An antibody Fv at the helical surface of flagellar protein FliT

The starting design was an antibody Fv set against the helices of FliT, a flagellar protein from Gammaproteobacteria. All structures and effects on binding were computed rather than measured. Residues were numbered sequentially along each chain.

Target sequence: MAPTTDSAPIAAADDHERAARRLLELTREMLDLGHVGDWVLFAQREEERQALSRTIFATPVPRTAAPLVADCIRRVLDLDQELITLAEAHRDQASRAMRDAQRGRQAANAYRRFSR

Starting design: VH: QVQLVQSGAEVKKPGSSVKVSCKASGGSISNALVGWVRQAPGQGLEWVGSVFPAFGITNYARKFQGRVTITADKSSNIAYMELTSLRFEDTAVYYCARGTDPDDEDYVGPPGGPLGVWGQGTTVTVSS VL: QSALTQPPSASGSPGQSVTISCTGTYNDIGIYKYVSWYQQHAGKVPKLMIFEVSKRPSGVPDRFSGSKSGNTASLTVSGLQAEDEADYYCSSNVLFFTGYVFGGGTKLTVL

Computed backbone of the complex, before any changes:
Amino acid sequence: MAPTTDSAPIAAADDHERAARRLLELTREMLDLGHVGDWVLFAQREEERQALSRTIFATPVPRTAAPLVADCIRRVLDLDQELITLAEAHRDQASRAMRDAQRGRQAANAYRRFSR
Amino acid sequence: QVQLVQSGAEVKKPGSSVKVSCKASGGSISNALVGWVRQAPGQGLEWVGSVFPAFGITNYARKFQGRVTITADKSSNIAYMELTSLRFEDTAVYYCARGTDPDDEDYVGPPGGPLGVWGQGTTVTVSS
Amino acid sequence: QSALTQPPSASGSPGQSVTISCTGTYNDIGIYKYVSWYQQHAGKVPKLMIFEVSKRPSGVPDRFSGSKSGNTASLTVSGLQAEDEADYYCSSNVLFFTGYVFGGGTKLTVL
């Protein structure tokens, strides 16, 4: 039986630069998903981003890769500020909708009380 | 086990600056995040900022950007937080805390993750 | 205000179970996917009790458990003991495990 066992640890050890670039790419995709309101796929991409970060840090980052990895992470952090702002704006819309529904329920309850 | 010992209490005037130190022993700060969390009297915990010494990466809460500088000296195993333009509302206990070591069998994730080791806190009082 | 909402207080008698909630301010708590819980006795430093929603560090009793449903994480303390009287804070990692947000805290009283 021929060994085909080189798949599991490879992403962690030798490809830190590629993984860091992919992390940045995932972050940009999440911005696009947030703008179109696809929060299910947004959450899925966040799970992928979290798994990738575990891979990046599972082994020491080589000195030659460290500047690029650090640059990618700084850019990710900057974009995360935009992601948070976008997600908060979505929350504000949801909060407004919930407040309007609550106001309607309060008016309906007051009407029932007076009609008794 | 990693232990964090912070510098002593400070009494400062409004508009001045404070620099708090956090020395690690029993382990290095190079391979984990060092976070700074404050607690005003009678209030909850508030993240101020962090440094990830392995990459020289800092991240500051938006509220503190422009007034806080967080650094680490890997050779001395000390992290620092400097807060400038102090206000009365900056009166708080300032904690340093270390993210989980990647070698910790109980944690599988980035070395930043949950804050598993805390310093004793440094009281900063801003008073005129 | 805190992005994570906790009740300001909770109470129970010795031997009972108490659950403390932590609700995200977003419709999808997925942005704050990894929830931790910290215990702080009066005058003491915080202690990590739960991480990644439901995992316990070594040395934390198994009567402390965590869960998540929808936008709400929960800390359950079963078999309450007097020593469990403390403030409890939830937190989430934002910004790629380099940033944090905390709940406002819950004072747990053991009656």

VH Phe52, Phe55 and Pro111 gathered around FliT Phe57, while VH Ile57 lay against FliT Ile73 and Arg74. VL Lys33, Tyr34 and Glu52 faced a polar stretch formed by FliT Glu47, Gln50 and Arg54, and VL Leu95 met FliT Asp80 and Ile84.

The first step changed VL phenylalanine 96, which touched FliT Leu23 and Ser53 from CDR-L3, to proline. The variant scored level with its parent and was not kept. The Fv shifted, proline retained only Ser53, and VL Phe97 reached FliT Phe57, suggesting that the ring at position 96 was dispensable.

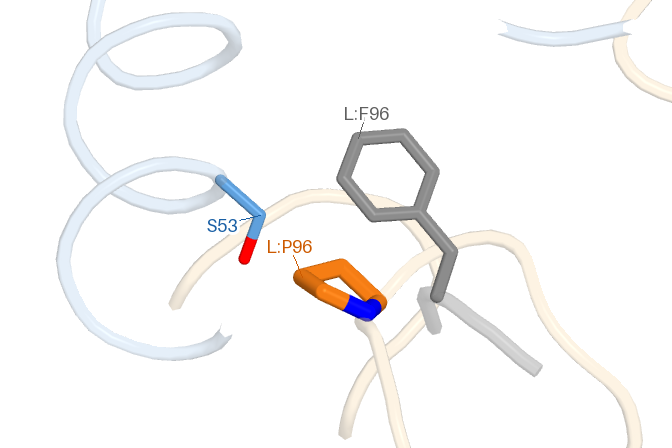
VL phenylalanine 96 (gray) to proline (orange) beside FliT Ser53 (blue), with the parent laid onto the new pose. Only one of the repeated predictions is pictured each time, with dashes for its possible hydrogen bonds; some don't hold up in repeat predictions, and the text doesn't count them.

Next, VH phenylalanine 52, resting against FliT Phe57 from CDR-H2, was changed to asparagine. This was predicted to weaken binding, and the parent stayed. The variant could not be placed reliably; a small polar amide was probably a poor substitute for a ring beside another ring.

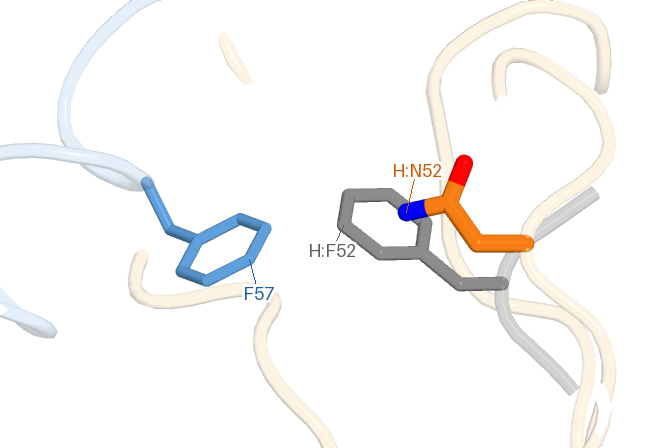
VH phenylalanine 52 to asparagine, with FliT Phe57.

The third step changed VL tyrosine 34 to leucine in CDR-L1. The tyrosine had contacted FliT Gln50 and hydrogen-bonded to Arg54. Predicted binding was essentially unchanged, and the parent was retained. Leucine only grazed both residues, while VH Arg62 gained a salt bridge to FliT Glu88 that may have offset the loss.

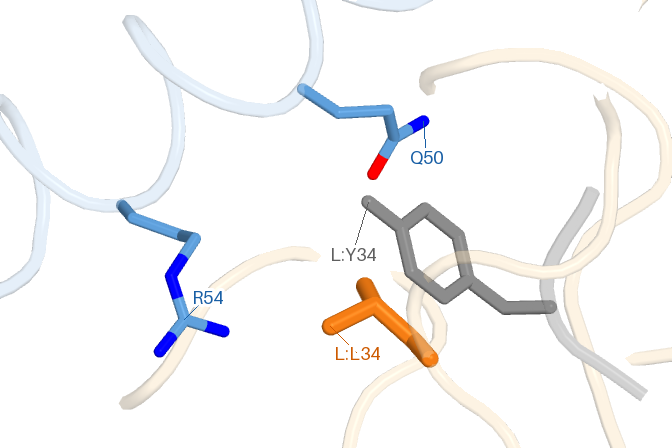
VL tyrosine 34 to leucine, with FliT Gln50 and Arg54.

In the fourth step, VL phenylalanine 96, still against FliT Leu23 and Ser53, was changed to leucine. This variant outperformed the parent in silico and replaced it. Leucine kept both contacts, added FliT Arg49 and Gln50, and made a backbone hydrogen bond to Glu46. Its VL neighbours Val94, Leu95 and Phe97 gained FliT Ile84, Glu46 and Phe57, respectively. A smaller, flexible hydrophobic side chain apparently let the whole loop settle more closely.

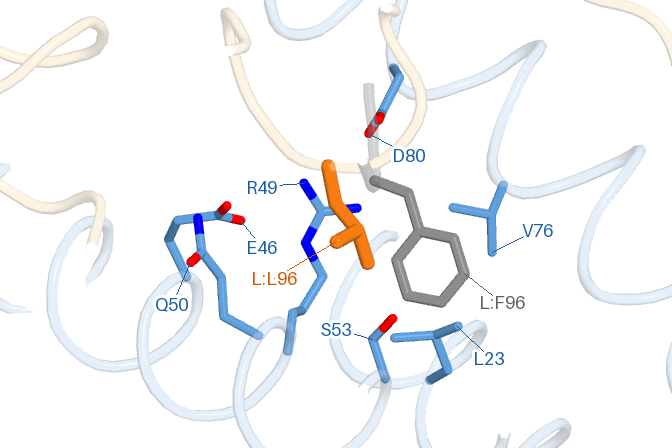
VL phenylalanine 96 to leucine, with FliT Leu23, Glu46, Arg49, Gln50 and Ser53.

The fifth step combined VH glycine 56 to asparagine, isoleucine 57 to threonine and tyrosine 107 to methionine with VL tyrosine 34 to tryptophan. The glycine had brushed FliT Arg74, the isoleucine had met Ala70 and Ile73, and the VL tyrosine had hydrogen-bonded to Arg54; the VH tyrosine had no stable partner. The variant scored far below the parent and was dropped. No dependable pose emerged, so lost hydrophobic contact at VH position 57 was only one possible cause.

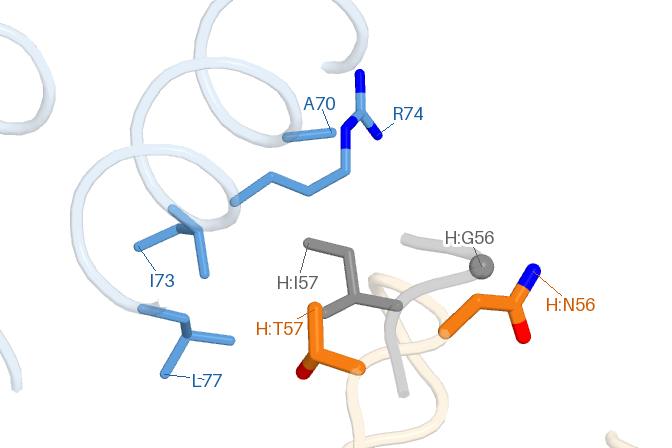
VH isoleucine 57 to threonine and glycine 56 to asparagine, with FliT Ala70, Ile73, Arg74 and Leu77.

The sixth step combined VH threonine 100 to glycine and proline 110 to glycine with VL isoleucine 29 to proline and valine 94 to tryptophan. VH Pro110 had skimmed FliT Ser53 and Phe57, VL Val94 had touched FliT Ile84, and the other two had no lasting contacts. The result was expected to be a much stronger binder and became the parent. In a shifted pose, VL Trp94 lay across FliT Ala87, Glu88 and Arg91, and VL Pro29 met FliT Trp39; the glycines added no contacts. VH Tyr107 reached FliT Ala58, although CDR-L3 gave up FliT Leu23, Phe57 and Leu83. The broad indole plausibly covered more helix than valine could, but this step alone could not apportion credit.

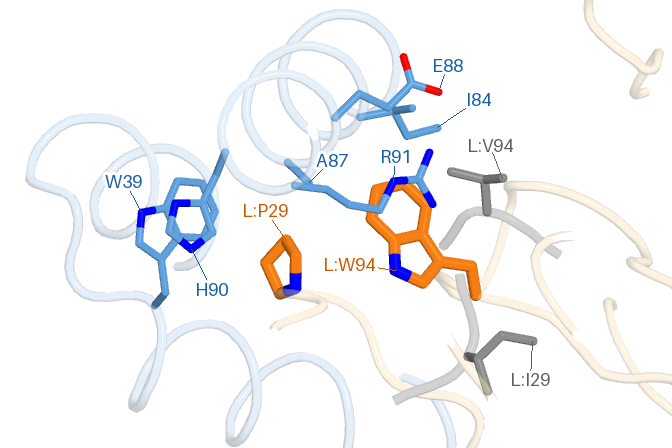
VL valine 94 to tryptophan and isoleucine 29 to proline, with FliT Trp39, Ile84, Ala87, Glu88 and Arg91.

VH phenylalanine 52, still against FliT Phe57, was then changed to tyrosine. The variant underperformed in silico and was set aside. The ring kept its partner, and new contacts appeared, including a backbone hydrogen bond between VH Gly109 and FliT Phe57. The contacts therefore did not explain the decline, though a polar hydroxyl may have been costly here.

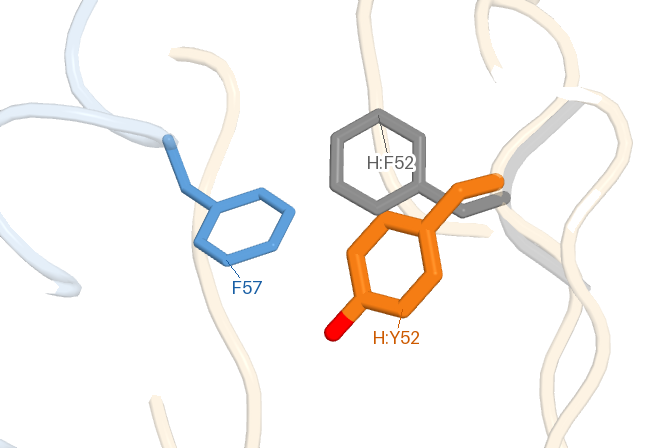
VH phenylalanine 52 to tyrosine, with FliT Phe57.

The eighth step changed VH glycine 109 to leucine and glycine 112 to lysine, and VL leucine 96 to valine and phenylalanine 97 to glutamine. The glycines had lightly touched FliT Phe57 and Arg54, respectively. The leucine had engaged FliT Glu46, Arg49, Gln50 and Ser53, and the phenylalanine Ile73, Val76, Leu77 and Asp80. Together the changes were predicted to weaken binding sharply, and none was kept. The pose was uncertain, but removing a ring from a largely hydrophobic patch or crowding CDR-H3 could have contributed.

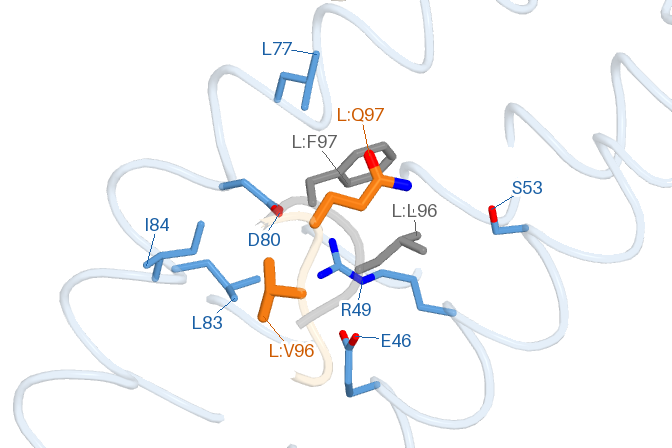
VL leucine 96 to valine and phenylalanine 97 to glutamine, laid onto the parent's pose, with FliT Glu46, Arg49, Ser53, Leu77 and Asp80.

In the ninth step, VH tyrosine 107 to phenylalanine accompanied VL tyrosine 26 to histidine, tyrosine 32 to arginine and leucine 95 to tyrosine. On FliT, the first had touched Ala58, the second Met98, the third nothing consistently, and the fourth Glu46 and Ile84. The parent scored far above this variant and remained. VH Phe107 lost its contact, VL His26 kept its own, VL Arg32 met FliT Glu46, and VL Tyr95 added FliT Met30, Phe42 and Ala87. Broader contact evidently did not ensure a better fit, and no single cause could be identified.

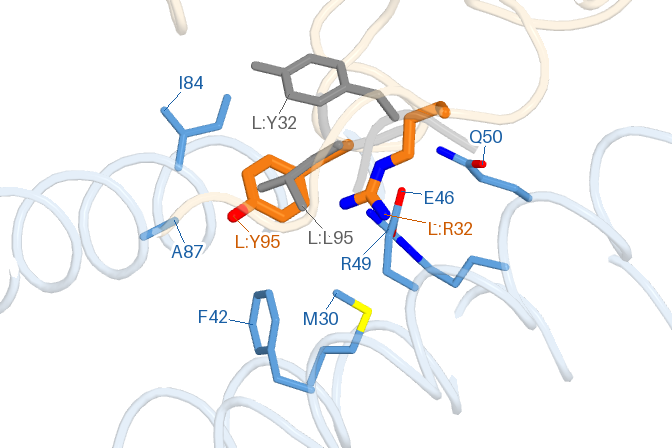
VL leucine 95 to tyrosine and tyrosine 32 to arginine, with FliT Met30, Phe42, Glu46, Ile84 and Ala87.

The tenth step changed only VL leucine 95, between FliT Glu46 and Ile84, to serine. A much weaker binder was predicted, and the change was discarded. Serine hydrogen-bonded to FliT Arg49 and Asp80, while VL Trp94 exchanged FliT Glu88 and Arg91 for Ile84. The new bonds probably could not repay the loss of leucine's nonpolar bulk, which may also have positioned the tryptophan.

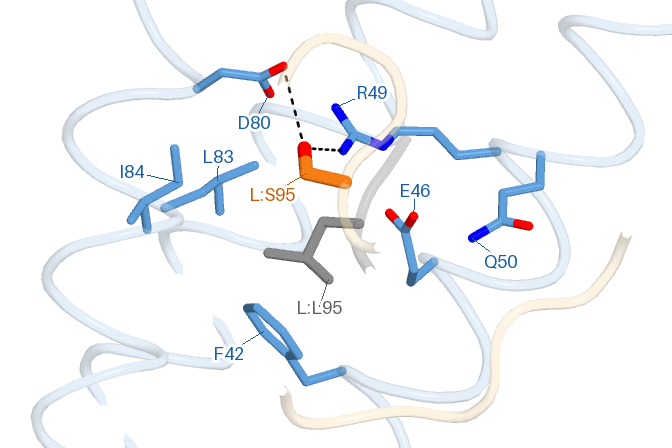
VL leucine 95 to serine, with FliT Glu46, Arg49, Asp80 and Ile84.

The eleventh step joined VH glycine 56 to histidine with VL tryptophan 94 to asparagine, leucine 95 to lysine and phenylalanine 97 to arginine. The glycine had lacked a regular partner, whereas the VL residues had covered FliT Glu46 and the helical face from Ile73 to Arg91. This combination underperformed heavily in silico and was not carried forward. It had no reliable placement, perhaps because three hydrophobic contact residues had become polar or charged at once.

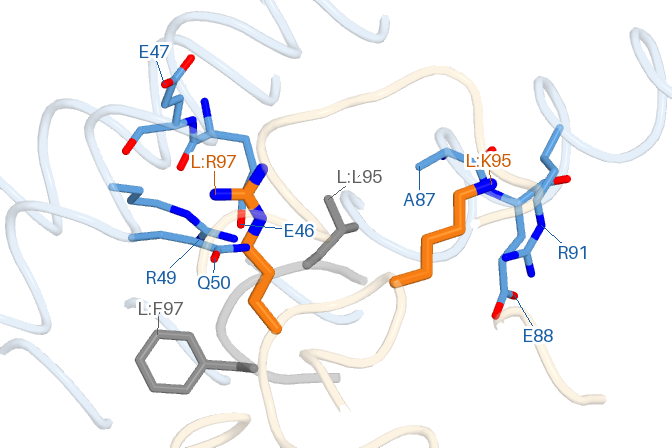
VL phenylalanine 97 to arginine and leucine 95 to lysine, laid onto the parent's pose, with FliT Glu46, Arg49, Gln50, Glu88 and Arg91.

VL tryptophan 94, lying across FliT Ala87, Glu88 and Arg91, was next changed back to valine. The variant scored below the parent, so tryptophan stayed. Valine made only glancing contact with FliT Glu46 and Gln50. This isolated a contribution from the tryptophan, likely through its reach along the helix, without showing that it explained the whole gain of the sixth step.

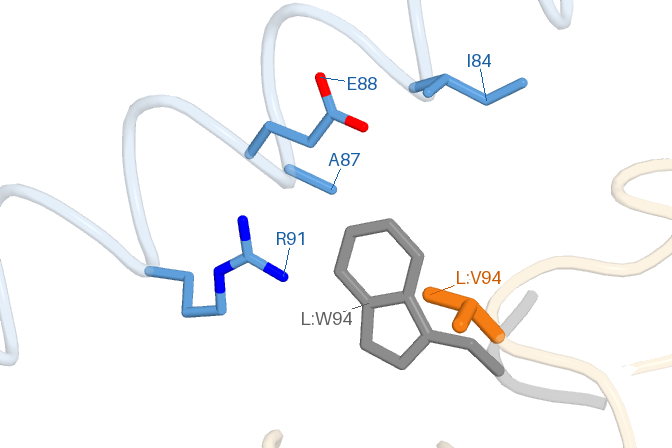
VL tryptophan 94 to valine, with FliT Ile84, Ala87, Glu88 and Arg91.

The thirteenth step changed VH phenylalanine 55 to tryptophan, and VL proline 29 to aspartate, isoleucine 31 to phenylalanine and glutamate 52 to glutamine. VH Phe55 had nestled among FliT Phe57, Val61, Ala66, Val69 and Ala70. The VL residues had, in order, touched FliT Trp39, brushed Gln50 and formed a salt bridge with Arg54. Binding was predicted to weaken greatly, and the parent stood. VH Trp55 lost FliT Ala66 and Val69, and both the Trp39 contact and the salt bridge disappeared, although VL Phe31 reached FliT Phe42 and Ala43. Any of these losses might have mattered.

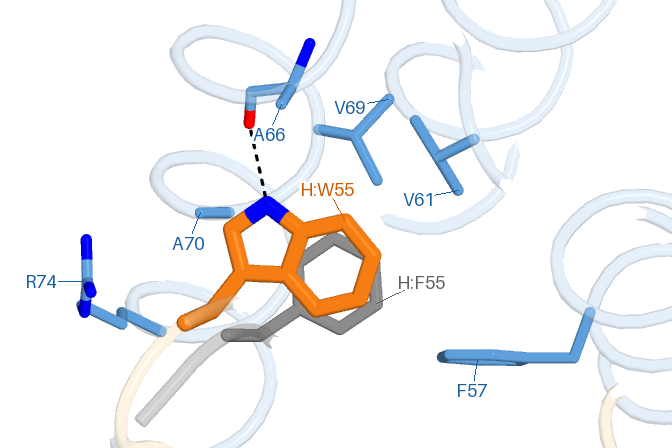
VH phenylalanine 55 to tryptophan, with FliT Phe57, Val61, Ala66, Val69, Ala70 and Arg74.

The fourteenth step changed VH phenylalanine 55 to valine and proline 111 to phenylalanine, and VL proline 29 and glutamate 52 each to arginine. The VH pair had occupied the patch around FliT Phe57, and the VL pair had engaged FliT Trp39 and Arg54. The variant scored far below the parent and was rejected. VH Val55 lost FliT Phe57 and Ala66, VH Phe111 still touched Phe57, and neither arginine found a steady partner. Reduced hydrophobic cover and charge reversal beside FliT Arg54 were plausible but inseparable causes.

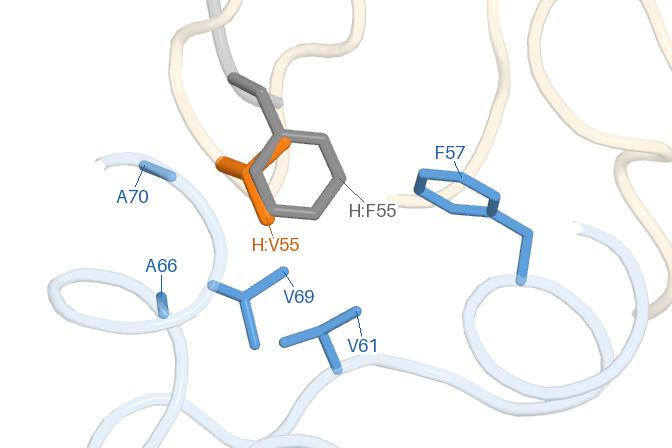
VH phenylalanine 55 to valine, with FliT Phe57, Val61, Ala66, Val69 and Ala70.

The best design was that of the sixth step, carrying VH Gly100 and Gly110 and VL Pro29, Trp94 and Leu96. Its interface was modelled with confidence, and it was expected to bind far more strongly than the starting design.

Final design: VH: QVQLVQSGAEVKKPGSSVKVSCKASGGSISNALVGWVRQAPGQGLEWVGSVFPAFGITNYARKFQGRVTITADKSSNIAYMELTSLRFEDTAVYYCARGGDPDDEDYVGGPGGPLGVWGQGTTVTVSS VL: QSALTQPPSASGSPGQSVTISCTGTYNDPGIYKYVSWYQQHAGKVPKLMIFEVSKRPSGVPDRFSGSKSGNTASLTVSGLQAEDEADYYCSSNWLLFTGYVFGGGTKLTVL

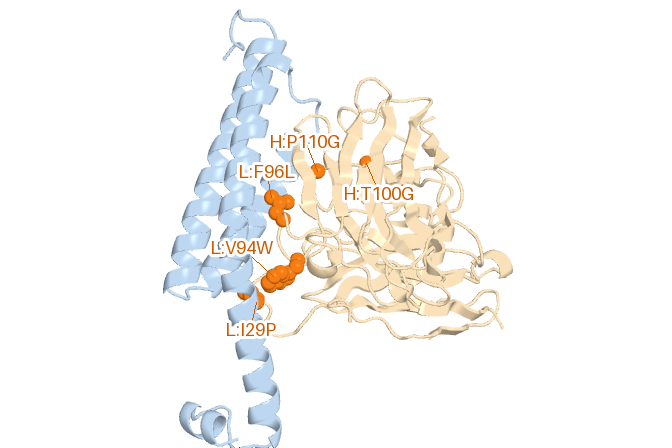
The final complex, with FliT pale blue, the Fv pale orange and side chains differing from the start as orange spheres.

Overall, the predictions favored a hydrophobic CDR-L3 with side chains of particular sizes. Single changes supported a broad tryptophan at VL 94 against FliT Ala87, Glu88 and Arg91, leucine over serine at VL 95 beside FliT Ile84, and leucine over phenylalanine at VL 96 near FliT Ser53. They also favored phenylalanine over more polar residues at VH 52, facing FliT Phe57. Combined changes gave less certain support to phenylalanines at VH 55 and VL 97, isoleucine at VH 57, proline at VL 29 beside FliT Trp39, and an acid at VL 52 opposite FliT Arg54. The predictions argued against placing polar or charged side chains at the hydrophobic anchors, even where they offered new hydrogen bonds.